The target was GreA, a bacterial transcription elongation factor. Its binding site combined a largely hydrophobic patch of strands, loops and short helices with a helical face rich in charged residues.

Target sequence: MEKIPMTPDGLARLEAELKSLKSVDRPAVIRAISEARDHGDLSENAEYHAARERQSFIEGRIKELEDVTSRAEVIDISKLSGDTVRFGATVSVLDEDSEEQTTYQIVGAHEADLKAGRISVASPIGKALIGKKVGDSIEVKAPGGSKFYEVTMVRFG

Starting 90-residue minibinder: NEEDEPAASEEEIEELKEVLRRILKGELIPGPGELDEPNMFKIAEILKSEGIDLSKFSLRQLFNAAEEVFYLFFTKEEIRDLAKFIVKNR

All structures and binding outcomes here were computed, with no affinity measurements behind them. Each candidate was made from and compared with the current lead, initially the starting design, and replacements were carried forward only where stated.

## Candidate 1: F73V

Binder Phe73, in a loop, nestled among target Tyr104, Leu114, Ile119 and Ile125. Taking on F73V brought a predicted loss of binding. No reliable pose emerged; valine was probably too short to fill this hydrophobic pocket.

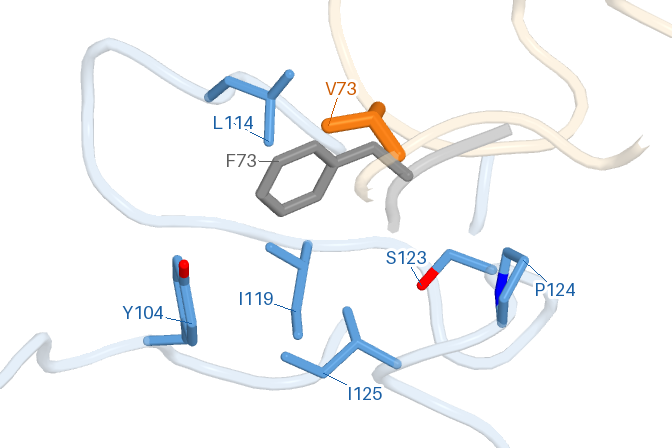
F73V on the earlier pose, with the old side chain gray, the new one orange, and target residues including Tyr104 and Ile119 blue. In every panel, a dashed line is a polar contact in that particular model; a bond that most other predictions lack is treated as absent in the text.

## Candidate 2: D36K and L72P

Binder loop residue Asp36 sat near the like-charged target Glu64. Binder Leu72, in another loop, touched target Ile125, Val140 and Tyr149 and shared a backbone hydrogen bond with Ile125. Together, D36K and L72P pushed predicted binding sharply downward. The pose became uncertain. Proline lacks a backbone NH and may have disrupted that bond, though neither replacement was tested alone.

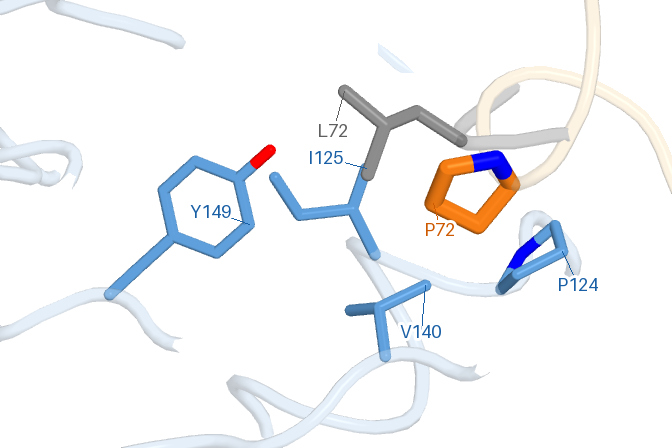
L72P on the earlier pose, beside target Ile125, Val140 and Tyr149.

## Candidate 3: F73Y and T75V

Binder Phe73 occupied its hydrophobic pocket, while its loop neighbor Thr75 grazed target Pro124. With F73Y and T75V, the binder was expected to bind far less avidly than the current lead. It could not be placed reliably. Burying tyrosine's hydroxyl may have been costly, but losing threonine's could also have mattered.

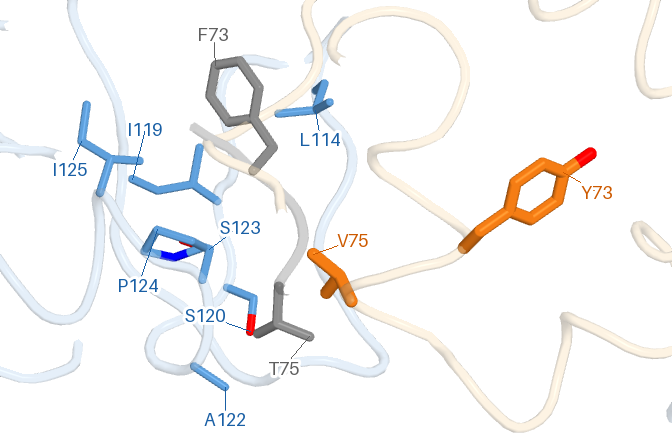
F73Y and T75V on the earlier pose, near target Ile119, Pro124 and Ile125.

## Candidate 4: Y71H

Tyr71, in the binder's third helix, lay against target Val140, Ala142, Pro143 and Lys147. Y71H left the complex's computed stability about unchanged. Histidine kept only the Ala142 and Pro143 contacts, suggesting that a smaller flat ring sufficed.

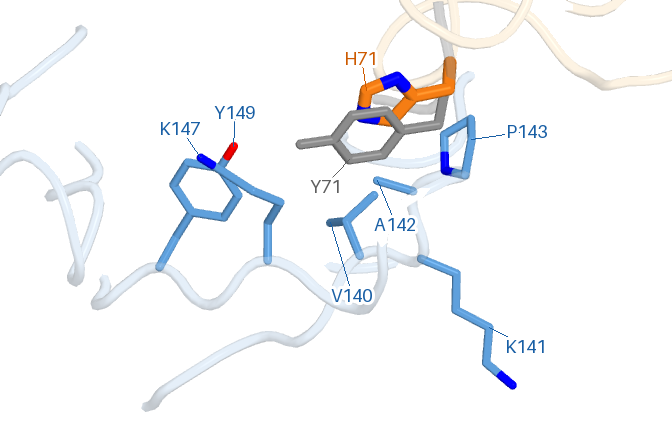
Y71H beside target Val140, Ala142, Pro143 and Lys147.

## Candidate 5: L72D

Binder Leu72 rested on target Ile125, Val140 and Tyr149. When the binder took on L72D, the predicted result was a large loss of binding. No dependable pose remained, plausibly because a carboxylate is costly to strip of water against nonpolar side chains.

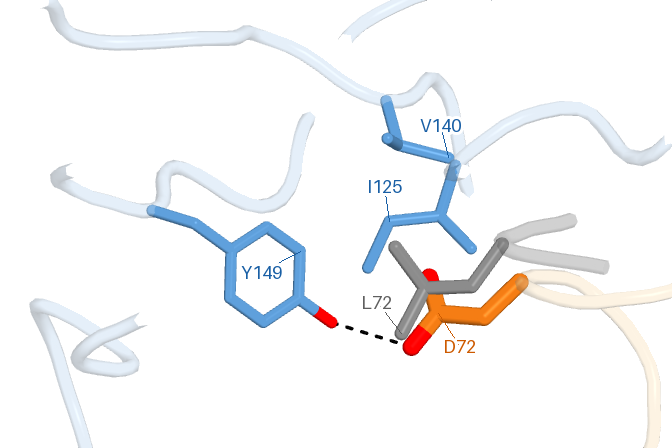
L72D beside target Ile125, Val140 and Tyr149.

## Candidate 6: G33S and D36K

In one binder loop, Gly33 brushed target Ala109 and Ala112, and Asp36 lay near target Glu64. G33S with D36K drove modelled binding steeply downward. The pose was unresolved, although lysine might have been expected to complement Glu64. Both candidates containing D36K fared badly, but serine could also have strained a loop shape that needed glycine.

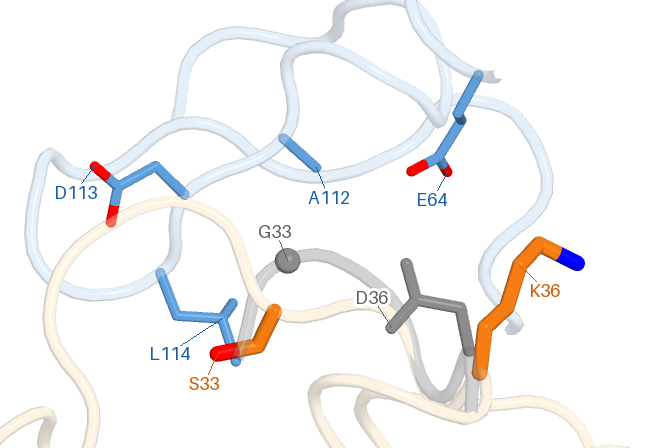
G33S and D36K on the earlier pose, near target Glu64 and Ala112.

## Candidate 7: E34V and L72Y

Binder loop residue Glu34 touched and hydrogen-bonded to target His110, close to target Glu64, while binder Leu72 sat on the patch around target Ile125. The binder with E34V and L72Y was predicted to bind much less avidly than the current lead. Its placement was unreliable. Tyrosine may have crowded the patch, though the two effects could not be separated.

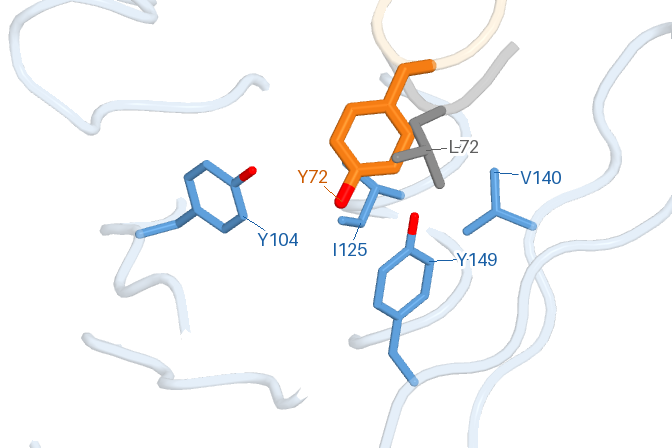
L72Y among target Tyr104, Ile125, Val140 and Tyr149.

## Candidate 8: L24M

Leu24, in the binder's first helix, leaned on target Leu114. The computed outcome of L24M was a less stable complex. No clear pose emerged; flexible methionine perhaps fitted less snugly than branched leucine.

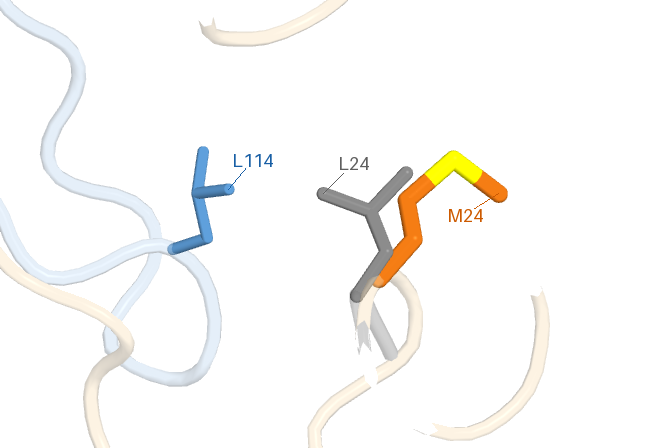
L24M on the earlier pose, beside target Leu114.

## Candidate 9: L72H

Binder Leu72 held target Ile125 through both backbone and side chain. Adopting L72H meant a large predicted loss of binding. The new contacts could not be established. Alongside proline, aspartate and tyrosine, this result suggested a need for leucine's nonpolar shape on an ordinary backbone.

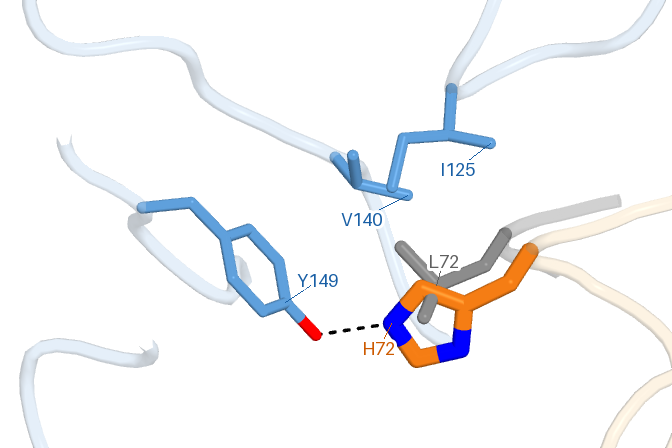
L72H beside target Ile125, Val140 and Tyr149.

## Candidate 10: E34M

Binder Glu34 hydrogen-bonded to target His110 while holding its negative charge near target Glu64. E34M pushed predicted binding strongly upward. Methionine made no steady target contact in this model, so the gain probably came from relieving charge repulsion. Valine had also removed that charge, but L72Y may have masked any benefit. E34M was carried forward.

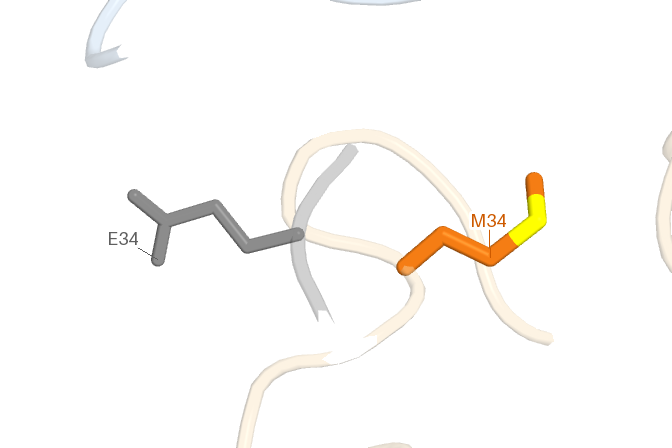
E34M, with the old binder laid onto the new pose and no target residue close enough to draw.

## Candidate 11: P38Y

Pro38, in the binder's second helix, had no lasting target contact. The binder with P38Y was expected to bind more avidly than the current lead. Tyrosine lay against target Arg61, while binder Phe41 gained contact with target Glu53 and binder Phe85 with target Phe57. Aromatic rings pack well against arginine, and this one likely extended the interface along the target's helical face. P38Y joined E34M in the current lead.

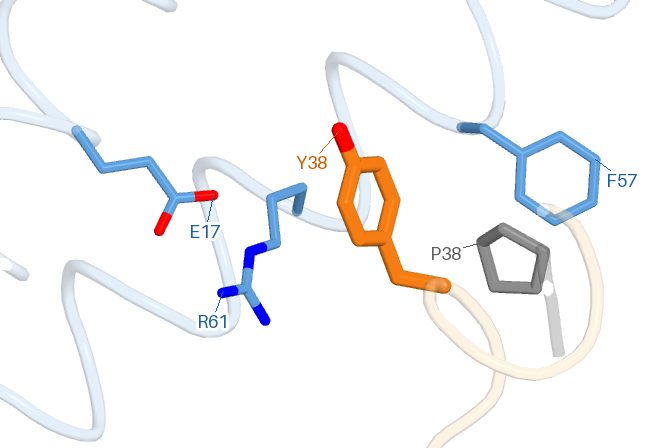
P38Y near target Glu17, Phe57 and Arg61.

## Candidate 12: P30S

Binder loop residue Pro30 made no consistent contact with the target. P30S left the modelled complex about as stable as before. Serine made none either, suggesting that the position contributed little to the interface.

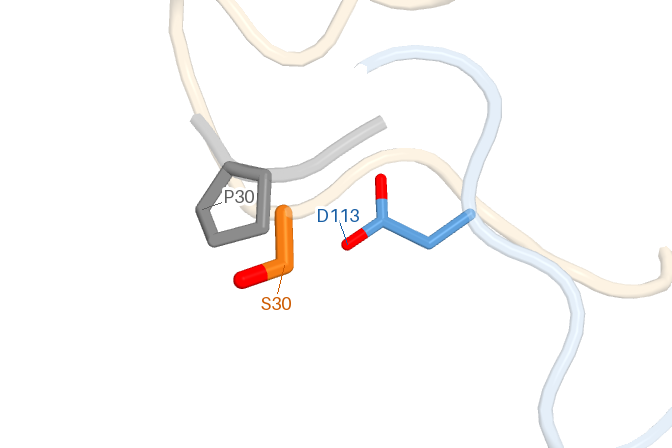
P30S near target Asp113.

## Candidate 13: F41L

Phe41, in the binder's second helix, touched target Glu53 and Phe57. Taking on F41L produced essentially no change in predicted binding. Leucine lost both contacts, and binder Phe85 also parted from target Phe57. The contacts did not explain this tolerance.

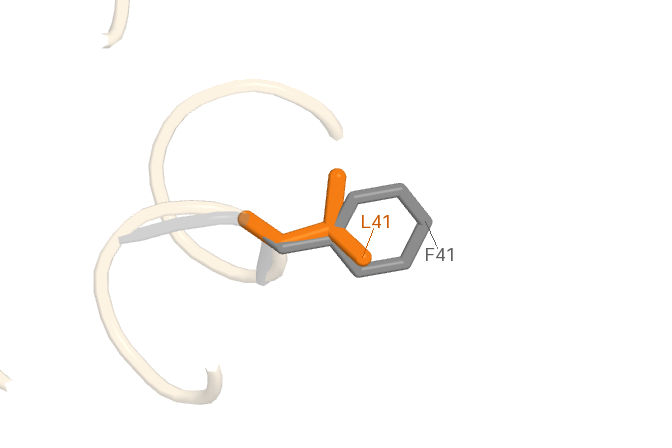
F41L, with the old binder laid onto the new pose and no target residue within drawing range.

## Candidate 14: E67Y and F74L

Glu67, in the binder's third helix, rested on target Pro143, and binder loop residue Phe74 skimmed target Pro124. E67Y with F74L sent computed binding far downward. Both new side chains kept the same contacts, leaving the loss unexplained and attributable to neither alone.

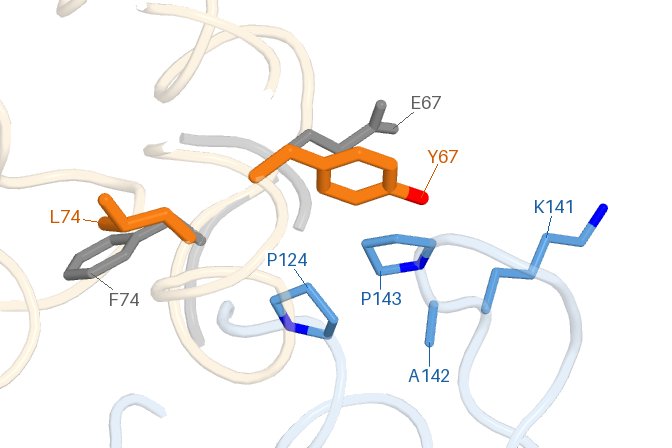
E67Y and F74L near target Pro124 and Pro143.

## Candidate 15: Y71M

In the current lead, binder Tyr71 touched target Ala142, Pro143 and Lys147. With Y71M, the binder was predicted to bind far less avidly. Methionine lost the Pro143 contact, and binder Leu72 no longer packed against target Ile125. Since histidine had been tolerated earlier, a flat ring against the target's proline may have braced the adjoining binder loop.

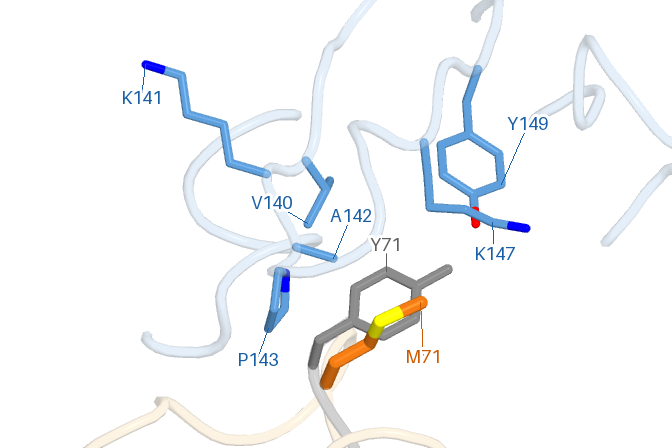
Y71M beside target Ala142, Pro143 and Lys147.

## Candidate 16: E78P

Glu78, in the binder's fourth helix, had no steady partner on the target. The predicted outcome of E78P was a greatly destabilized complex. No trustworthy pose remained. Proline may have distorted the helix and shifted the preceding loop, which carried Leu72 and Phe73.

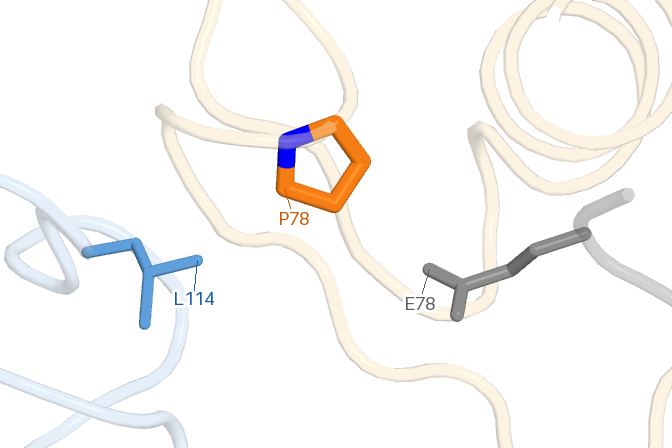
E78P on the earlier pose, with target Leu114.

## Candidate 17: P32L and D36N

Binder loop residue Pro32 made no persistent contact, while Asp36 in the same loop now formed a salt bridge with target Arg61 but remained near target Glu64. When the binder took on P32L and D36N, predicted binding improved.

Binder Leu32 formed a backbone hydrogen bond with target Leu114, and binder Asn36 touched and hydrogen-bonded to Glu64. Binder Tyr38 also reached target Ile58, and binder Phe74 reached Leu114. Removing proline probably freed the backbone to bond, while the neutral amide likely turned repulsion into attraction. Neither effect was isolated, and both replacements were carried forward.

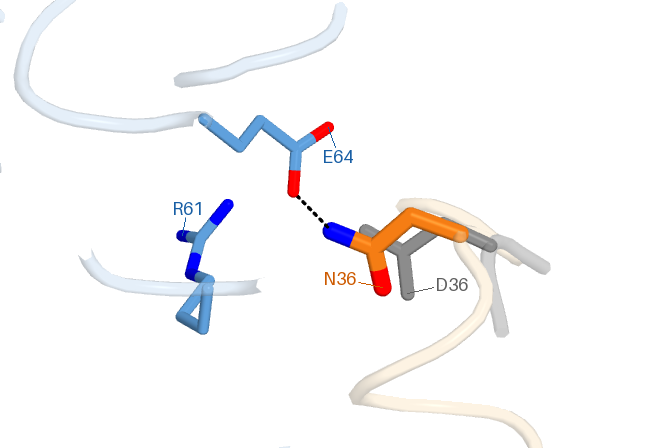
D36N beside target Arg61 and Glu64.

## Candidate 18: G31P

Binder loop residue Gly31 lightly contacted target Ala112 and Asp113. G31P pushed modelled binding downward. Proline settled against Asp113, and binder Glu45 gained a salt bridge with target Arg54. However, binder Leu32 lost its backbone bond to target Leu114, and binder Phe74 and Thr75 lost their packing against target Leu114 and Pro124, respectively. Stiffening the loop apparently cost more than the new contacts returned.

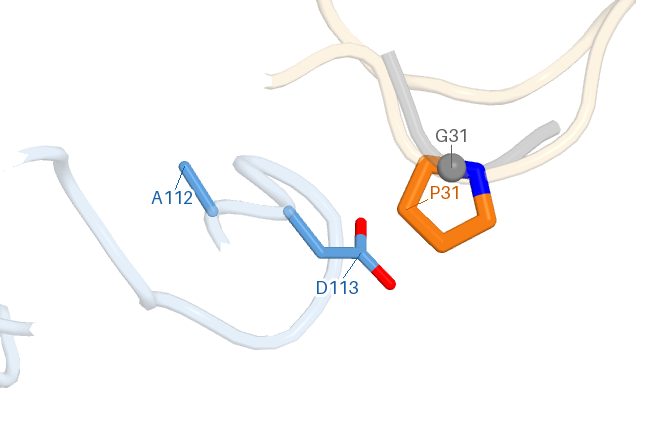
G31P beside target Ala112 and Asp113.

## The final design and its interface

Candidate 17, carrying P32L, E34M, D36N and P38Y, ranked highest. It was predicted to bind far better than the start, with a confidently modelled interface.

Final sequence: NEEDEPAASEEEIEELKEVLRRILKGELIPGLGMLNEYNMFKIAEILKSEGIDLSKFSLRQLFNAAEEVFYLFFTKEEIRDLAKFIVKNR

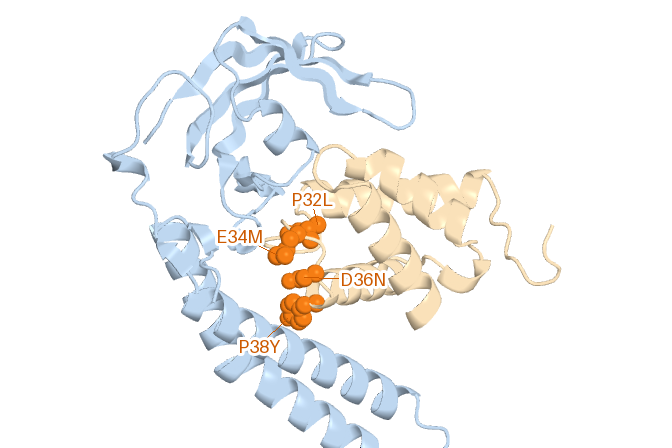
The final complex, with the target pale blue, the binder pale orange and side chains differing from the start as orange spheres.

The predictions favored a closely fitted hydrophobic anchor: binder Leu72 against target Ile125, Val140 and Tyr149, with its backbone bond intact, and binder Phe73 among target Tyr104, Leu114, Ile119 and Ile125. They also preferred leucine at binder position 24 and a flat ring, tyrosine or histidine, at position 71 against target Pro143.

Toward the target's helical face, they favored uncharged side chains at binder positions 34 and 36, with Met34 finally resting on target His110 and Asn36 bonded to target Glu64. Tyrosine at binder position 38 covered target Phe57, Ile58 and Arg61, and the backbone at binder position 32 was best left free to bond with target Leu114. Binder positions 30 and 41 tolerated the replacements tried.

The predictions disfavored negative charge near target Glu64 and, on the binder, polar side chains at position 72, a small one at 73, loss of the ring at 71, and proline at 31 or 78.